The target is a polymerase beta nucleotidyltransferase domain-containing protein from the TACK group: MSGSMDMAKLEFKYRRLSAEQKLKLLKRLRGRLVSVSGVVFAYVHGSFVERKSFRDVDVAVWIRNLGESFHYTVDFCAELEVEMDVPVDVQVLNGAPLPFKHYIFTRGKLLFSKDENLRLRLVDEVVRQYMDLKLLKLFCS

The starting design is a 72-residue minibinder: MGMVERLKEKGVTKEEILERLEIMKEIDKDGSLSAAEIKEQLKEKLKETDFDEEKKENFLEEVFRKIDKAAQ

In silico complex, binder last:
Amino acid sequence: MSGSMDMAKLEFKYRRLSAEQKLKLLKRLRGRLVSVSGVVFAYVHGSFVERKSFRDVDVAVWIRNLGESFHYTVDFCAELEVEMDVPVDVQVLNGAPLPFKHYIFTRGKLLFSKDENLRLRLVDEVVRQYMDLKLLKLFCS
Amino acid sequence: MGMVERLKEKGVTKEEILERLEIMKEIDKDGSLSAAEIKEQLKEKLKETDFDEEKKENFLEEVFRKIDKAAQ
């Protein structure tokens, strides 16, 4: 009964994919998300993008109708997991906190965009808003 | 581990998950409900299903986690 046995059990729950396998998974995910008319653009982020091993694929989406947020984060997310045969987590960007939107736009990997003019306007707005917030904190401290 | 994988470990099949997701599609289509109201409607809709109580509780736990995350 050693800690090395316990660490090995923890590690087998992580997924390791080659660059080729990750690209194939991203192509399948992109194709599925592009087919959904209610999704305007999507990013992947988190450990899938940042590390060789990961537990799930994190996807942030911008949707046409914010009233469908529940559907995307729950129903659609579960459907994706069934279809992709890997854990998937979906976040809706439209009403997300500014720090999260900034994180996605500056650290996320763009999967696709159906409206690049909108996306770039949103990126500019979020980056400017985040910078203004940080400058305000400096002046008021 | 994802929601589907955790539910499968509790004996909830992929088909049972998809069937329950179909039932849920009618909740809050116009976005007027709070997270608490959505959770309440979900609990209500599941009461009339033949899903056993342990499977229902596990399903609700996973969905509530996602709803709470989305509400942040």
């Amino acid at each position: 009964m050693s800690g090395s046995m316990d660490m090995a059990k923890l590690e087998f729950k992580y997924r390791r994919l080659s660059a080729e396998q990750k690209l194939k998974l991203l192509k399948r995910l992109r194709g599925r998300l592009v087919s959904v008319s209610g999704v305007v653009f999507a990013y992947v982020h988190g450990s899938f993008v940042e590390r060789k091993s990961f537990r799930d694929v994190d996807v942030a989406v911008w949707i046409r109708n914010l009233g469908e947020s529940f559907h995307y984060t729950v129903d659609f997310c579960a459907e994706l997991e069934v279809e992709m045969d890997v854990p998937v987590d979906v976040q809706v960007l439209n009403g997300a906190p500014l720090p999260f939107k900034h994180y996605i736009f500056t650290r996320g990997k763009l999967l696709f965009s159906k409206d690049e003019n909108l996306r770039l306007r949103l990126v500019d707005e979020v980056v400017r808003q985040y910078m203004d917030l940080k400058l305000l904190k400096l002046f008021c401290s | 581990m994802g929601m589907v994988e955790r539910l499968k470990e509790k004996g909830v099949t992929k088909e049972e998950i998809l069937e329950r997701l179909e039932i849920m599609k009618e909740i809050d289509k116009d976005g007027s409900l709070s997270a608490a109201e959505i959770k309440e409607q979900l609990k209500e809709k599941l009461k009339e299903t033949d899903f056993d109580e342990e499977k229902k509780e596990n399903f609700l736990e996973e969905v509530f986690r996602k709803i709470d995350k989305a509400a942040q």

The site centres on a target helix that presents nonpolar Phe70, Val74, Ala78 and Val82 among acidic Asp75, Glu79 and Glu81. Nearby, target Pro87 leads into a strand carrying Val88 and Asp89. All structures here, and all verdicts on binding, are computed rather than measured. Each mutant is made from and compared with the working design, meaning the best one so far.

## Mutant 1: V4A

Binder Val4, in helix 1, nestles against target Ala78, Glu81 and Val82, and its backbone hydrogen-bonds to Glu81. Is V4A predicted to weaken binding?

Yes, greatly, so the starting design stays. The mutant has no reliable placement on the target. Alanine is probably too small to fill the space that branched valine occupies.

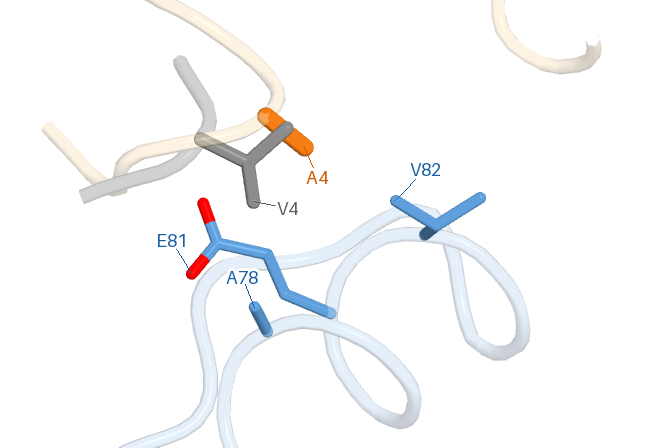
V4A beside target Ala78, Glu81 and Val82, with the old side chain gray, the new one orange and target residues blue. Throughout, dashed lines are the polar contacts of just the one model drawn; some don't hold up in repeat predictions, and the text doesn't count them.

## Mutant 2: M1Y and E5M

Binder Met1 has no steady target contact, while Glu5 in helix 1 forms a salt bridge with target Arg15. What's the verdict on M1Y with E5M?

Unfavourable, with weaker predicted binding and an uncertain pose. The lost charge or the bulky terminal ring could be responsible.

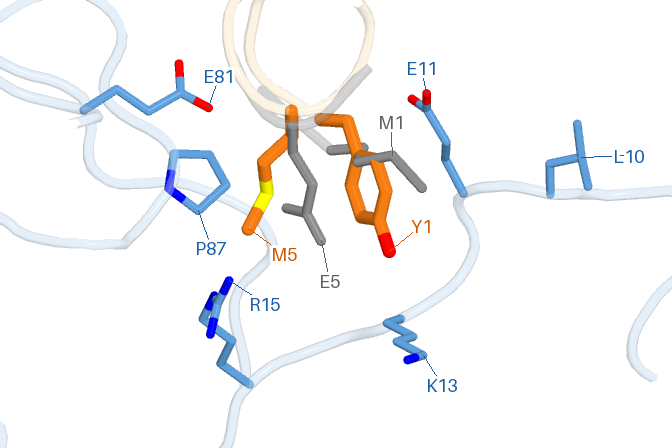
M1Y and E5M near target Lys13, Arg15, Glu81 and Pro87.

## Mutant 3: D52E and L60Q

Neither binder Asp52, in a loop, nor Leu60, in helix 4, consistently touches the target. Would D52E with L60Q be worth keeping?

No, predicted binding declines steeply, and no dependable pose emerges. Target contacts don't explain this, though polar glutamine might disturb the binder's own packing.

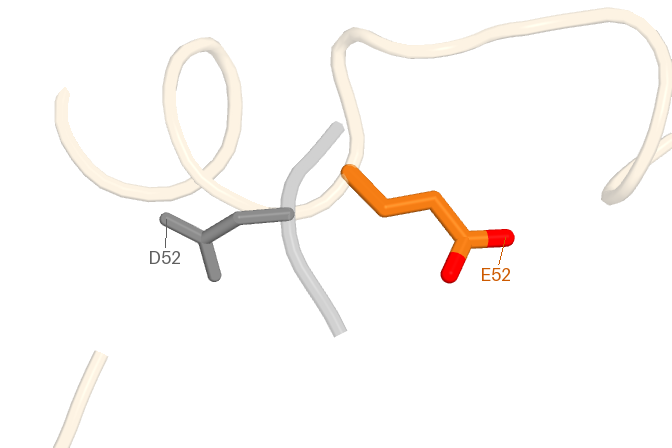
D52E overlaid on the working design's pose, with no target residue close enough to draw.

## Mutant 4: M3D

Binder Met3, in helix 1, hydrogen-bonds to target Glu81 through its backbone. How does M3D change binding?

It severely erodes predicted binding, leaving the binder's position unclear. Aspartate offers the same backbone, but its negative charge may repel Glu81.

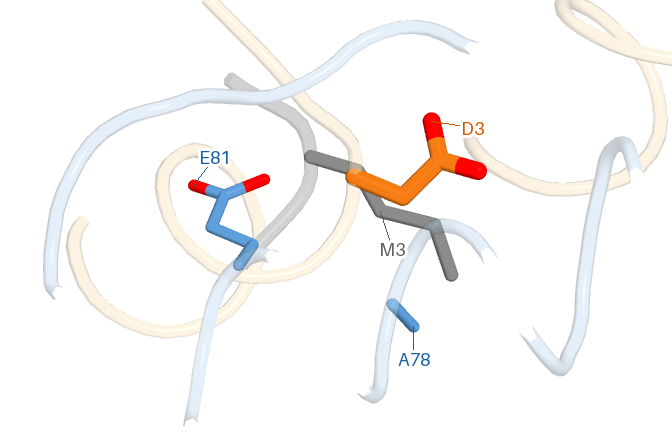
M3D overlaid on the working design's pose, beside target Ala78 and Glu81.

## Mutant 5: V4N and K14L

Binder Val4 and Lys14, the latter in helix 2, both rest on target Val82, and the lysine also pairs with target Asp85. Is V4N with K14L a predicted gain in affinity?

No, modelled affinity falls sharply, with no trustworthy pose. Asparagine puts a polar group into a largely nonpolar contact and leucine cannot form the salt bridge, so either may hurt.

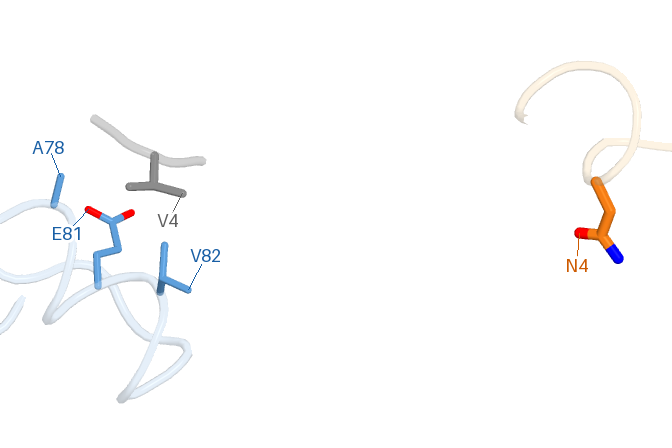
V4N overlaid on the working design's pose, beside target Ala78, Glu81 and Val82.

## Mutant 6: M24A

Binder Met24, in helix 2, lies against target Phe70. Does M24A weaken binding?

Yes, predicted binding is far weaker and the interface is left undefined. A lone methyl group probably cannot reach the aromatic surface that methionine covers.

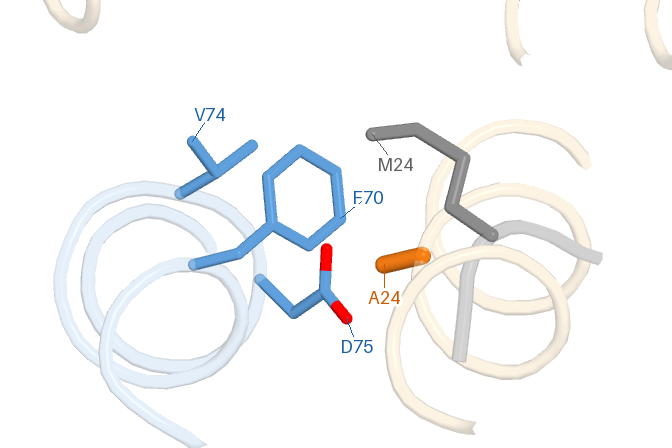
M24A overlaid on the working design's pose, beside target Phe70, Val74 and Asp75.

## Mutant 7: V4K

Binder Val4 sits among target Ala78, Glu81 and Val82. What's the verdict on V4K?

Very unfavourable, with much weaker computed binding and no settled pose. Lysine could in principle pair with Glu81, but this spot seems to need compact hydrophobic bulk.

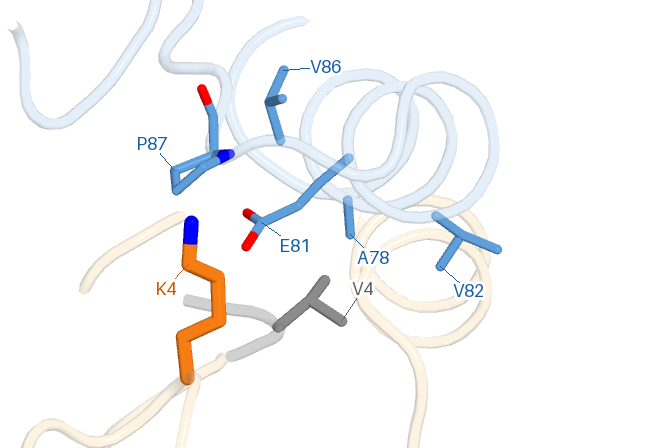
V4K overlaid on the working design's pose, near target Ala78, Glu81, Val82 and Pro87.

## Mutant 8: L21A and M24V

In binder helix 2, Leu21 meets target Asp75 and Ala78, while Met24 meets target Phe70. If L21A and M24V were adopted, would they be worth keeping?

No, expected binding declines heavily, and the binder cannot be placed with confidence. Shortening side chains on neighbouring turns probably leaves a gap against the target helix.

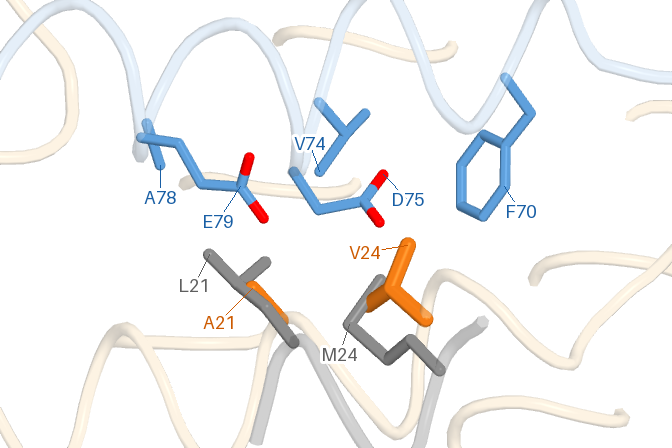
L21A and M24V facing target Phe70, Val74, Asp75 and Ala78.

## Mutant 9: L21F

Binder Leu21 leans on target Asp75 and Ala78. Briefly, what does L21F do to binding?

It erodes predicted binding, and the new contacts are uncertain. Phenylalanine is also hydrophobic, so the difficulty may be the size or shape of its rigid ring.

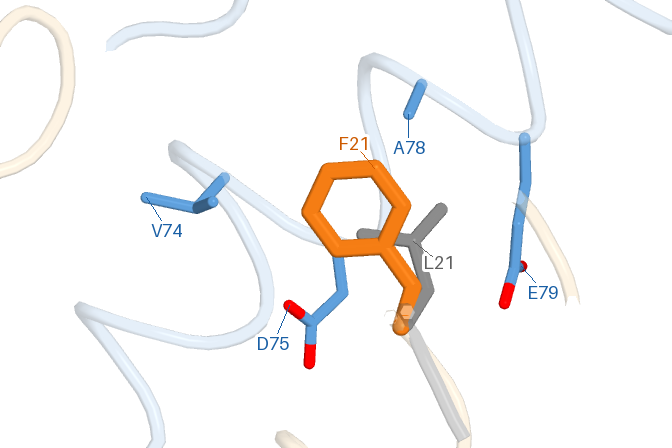
L21F facing target Val74, Asp75, Ala78 and Glu79.

## Mutant 10: M24Q and K25V

Binder Met24 touches target Phe70, and its neighbour Lys25 forms a salt bridge with target Glu79. Are M24Q and K25V a gain-of-affinity pair?

No, they greatly reduce predicted affinity and yield no convincing pose. Glutamine may be too polar for Phe70, and valine gives up the charge pairing, but their effects cannot be separated.

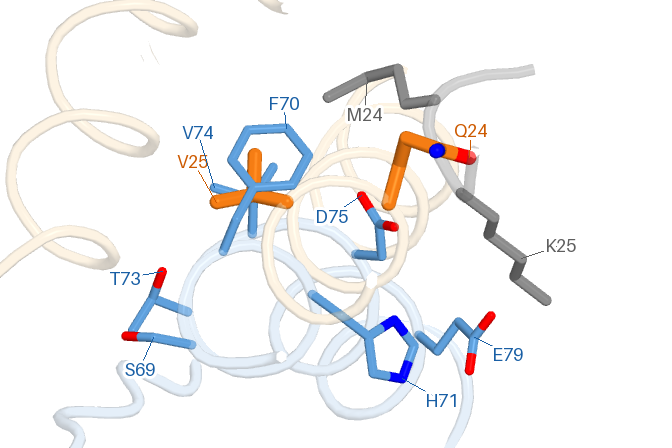
M24Q and K25V overlaid on the working design's pose, near target Phe70, His71, Asp75 and Glu79.

## Mutant 11: L21R and Q72L

Binder Leu21 contacts target Asp75 and Ala78, whereas the binder's terminal Gln72 only grazes target Pro97. Does L21R with Q72L weaken binding?

Yes, by a wide margin in the prediction, which offers no firm pose. Despite the nearby acids, arginine may fit poorly over small, nonpolar Ala78, although Q72L could contribute too.

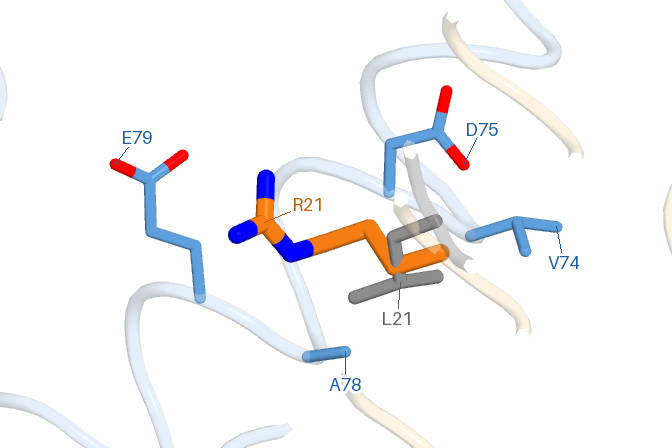
L21R facing target Val74, Asp75, Ala78 and Glu79.

## Mutant 12: V4K and M24L

Binder Val4 and Met24 touch opposite ends of the target helix, at Val82 and Phe70 respectively. What's the verdict on V4K with M24L?

Unfavourable, with far weaker modelled binding and an unresolved interface. V4K alone already causes a large loss, so this says little about leucine at position 24.

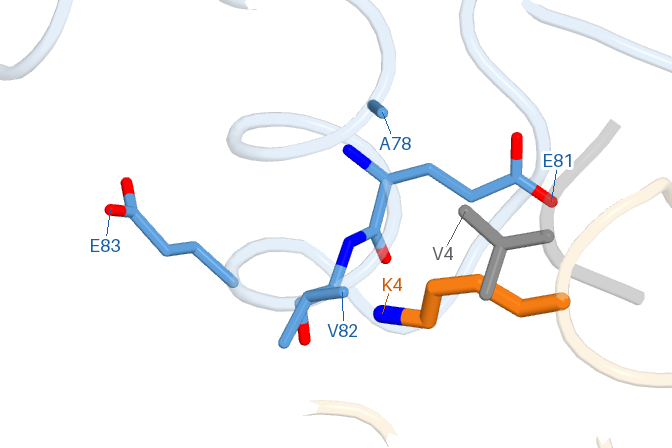
V4K overlaid on the working design's pose, near target Ala78, Glu81, Val82 and Glu83.

## Mutant 13: I27L and K29R

Binder Ile27, in helix 2, brushes target Phe70, and Lys29, in the following loop, skims target Gly67 and Glu68. Would I27L with K29R be worth keeping?

No, predicted binding drops steeply, without a reliable pose. Such light contacts don't explain why these conservative swaps cost so much.

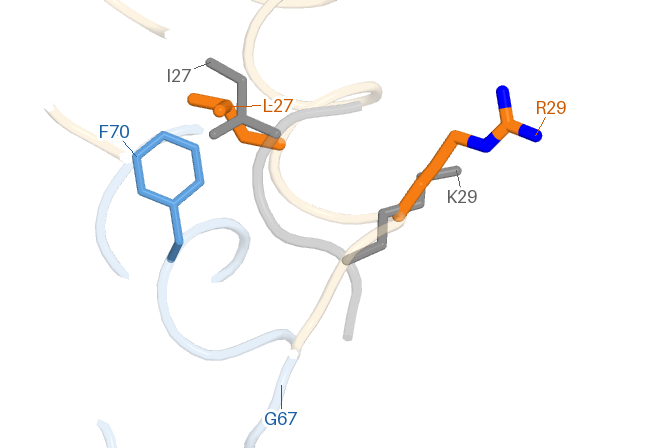
I27L and K29R overlaid on the working design's pose, beside target Gly67 and Phe70.

## Mutant 14: E5H

Binder Glu5 still has its salt bridge to target Arg15. How does E5H change binding?

It boosts predicted binding, and E5H enters the working design. His5 hydrogen-bonds to target Glu81 through both backbone and side chain, and lies against target Glu81, Val86 and Pro87. These contacts apparently outweigh the salt bridge, and removing a negative charge near Glu81 may also help. Elsewhere, binder Lys25 settles onto target Asp75, while binder Leu21 and Lys66 lose their packing with target Ala78 and Val74 respectively.

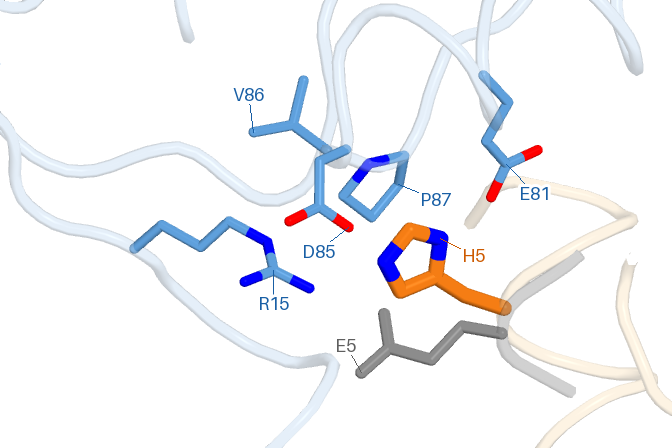
E5H among target Arg15, Glu81, Val86 and Pro87.

## Mutant 15: L18Q

In the working design, binder Leu18 in helix 2 rests on target Glu79 and Val82. Is L18Q a gain-of-affinity mutation?

No, it reduces computed affinity and is dropped. Gln18 keeps only the Val82 contact, and binder Leu21 shifts from target Asp75 to Ala78. A polar amide is probably a poorer partner for valine than leucine is.

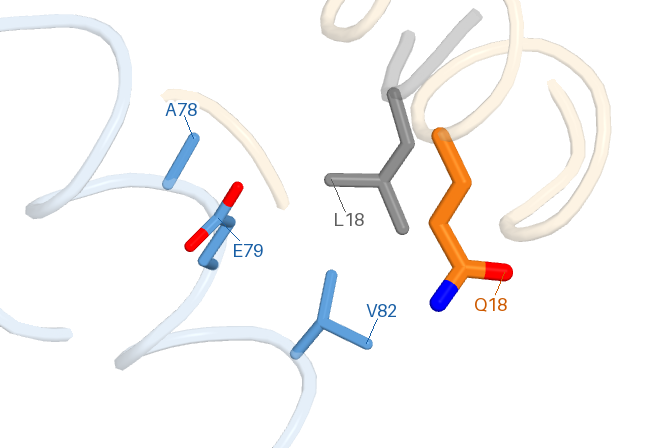
L18Q beside target Ala78, Glu79 and Val82.

## Mutant 16: K25R and I67F

Binder Lys25 runs along target His71 and Asp75 and pairs with Glu79, while binder Ile67 in helix 4 touches target Phe70. Does K25R with I67F weaken binding?

Yes, the predicted loss is large, and no clear pose remains. The positive charge is preserved, so crowding by either bigger side chain is a plausible cause.

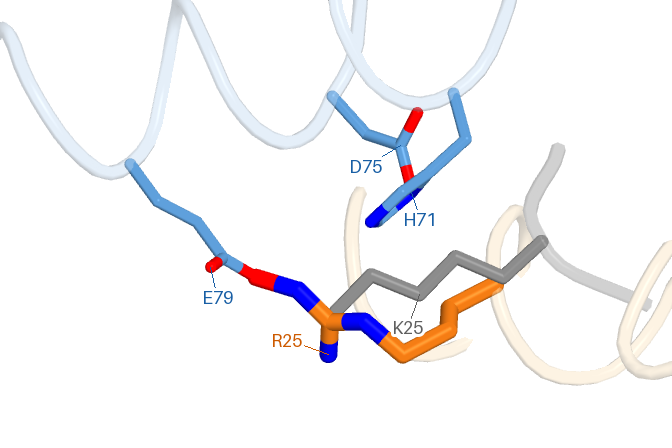
K25R beside target His71, Asp75 and Glu79.

## Mutant 17: M1G and E9A

Binder Met1 makes only glancing contact with target Lys13, Arg55, Asp56 and Pro87, as does binder Glu9, in helix 1, with target Phe12. What's the verdict on M1G with E9A?

Favourable: predicted binding improves, and both join the working design. Gly1 grazes target Asp56, Val88 and Asp89, and Ala9 has no steady partner, but binder Gly2 gains a backbone-to-backbone hydrogen bond with target Val88. A smaller, more flexible terminus may let the chain approach that strand, though neither mutation is tested alone.

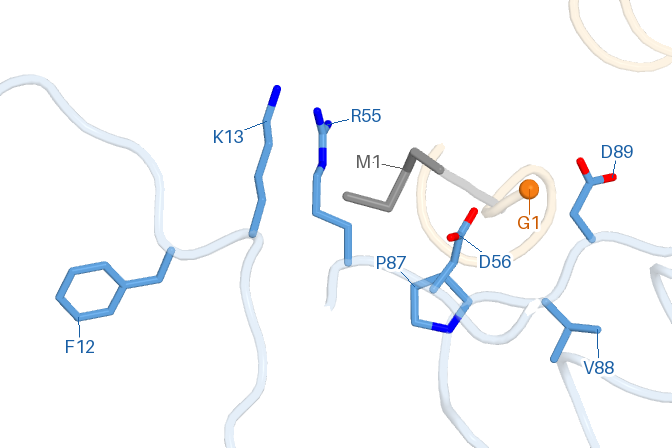
M1G near target Asp56, Pro87, Val88 and Asp89.

## Mutant 18: G1Y and K66Y

Binder Gly1 lightly touches the target strand, where binder Lys66, from helix 4, forms a salt bridge with target Asp89. Would G1Y with K66Y be worth keeping?

No, modelled binding declines greatly. Tyr1 lies against target Leu10 and Arg55 and hydrogen-bonds to the target backbone at Glu11 and Lys13. Tyr66 contacts and hydrogen-bonds to Asp89, and binder Met3 reaches target Val74. However, the salt bridge and the bond from binder Gly2 to target Val88 both disappear, and the new contacts seemingly cannot compensate.

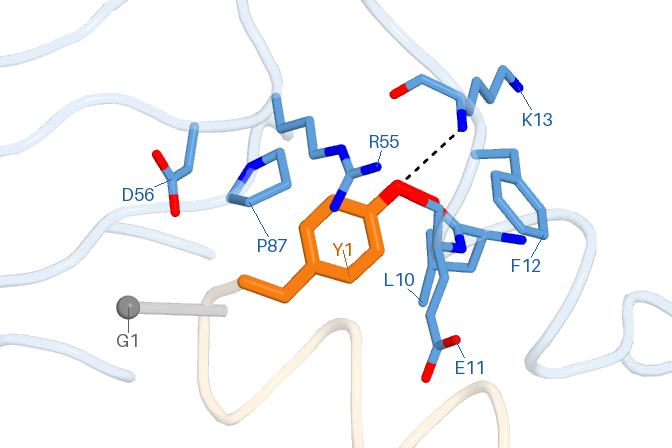
G1Y near target Leu10, Glu11, Lys13 and Arg55, with the working design overlaid on the mutant's pose.

## Mutant 19: M24F and D28N

Binder Met24 now rests on target Asp75, and Asp28, further along helix 2, just reaches target Gly67 and Phe70. Briefly, how does M24F with D28N change binding?

It strongly boosts predicted binding, and both are kept. Phe24 spreads across target Phe70, Val74 and Asp75, while Asn28 only brushes target Phe70 and His71. Binder Leu18 loses its packing with target Glu79 and Val82. The ring's broader nonpolar coverage is a likely benefit, but removing a negative charge near an acidic helix may matter too, so the credit belongs to the pair.

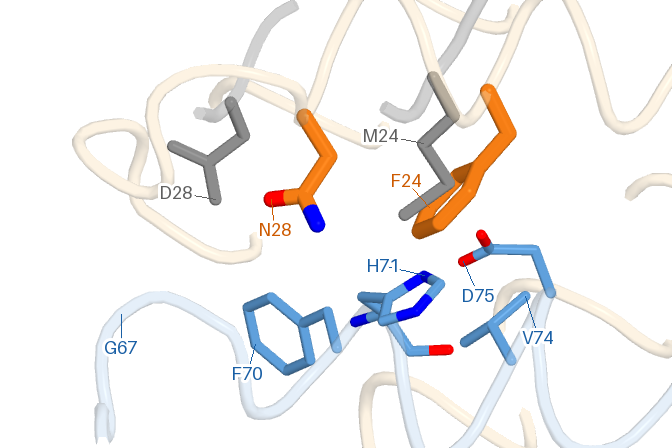
M24F and D28N facing target Gly67, Phe70, His71, Val74 and Asp75.

## What this target wants

The best design carries M1G, E5H, E9A, M24F and D28N, and is predicted to bind far better than the start: GGMVHRLKAKGVTKEEILERLEIFKEINKDGSLSAAEIKEQLKEKLKETDFDEEKKENFLEEVFRKIDKAAQ

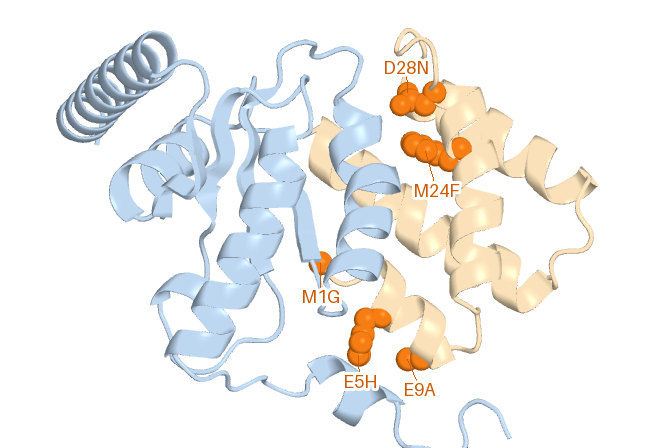
The final complex, with the target pale blue, the binder pale orange and side chains that differ from the start as orange spheres.

The predictions favour hydrophobic cover at both ends of the target helix. Binder Val4 fits against target Ala78 and Val82, with binder Lys14 also touching Val82. At the other end, binder Phe24, introduced alongside Asn28, joins Ile38, Val63, Ile67, Ala70 and Ala71 around the target's Phe70 and Val74 patch. Between them, binder position 21 fares best as leucine.

They also favour a close approach by the binder's N-terminus. With glycine at position 1, Gly2 bonds to the backbone of target Val88, the backbone of binder residues 3 to 5 engages target Glu81, and binder His5 lies against target Pro87. Lysines complement the acidic surface, with binder Lys25 pairing with target Glu79, and binder Lys66 and Lys69 with target Asp89.

On the binder, the predictions disfavour aspartate at position 3, alanine or lysine at 4, glutamine at 18, phenylalanine at 21 and alanine at 24. Replacing lysine at 14, 25 or 66 also looks risky, though that evidence comes only from paired mutations.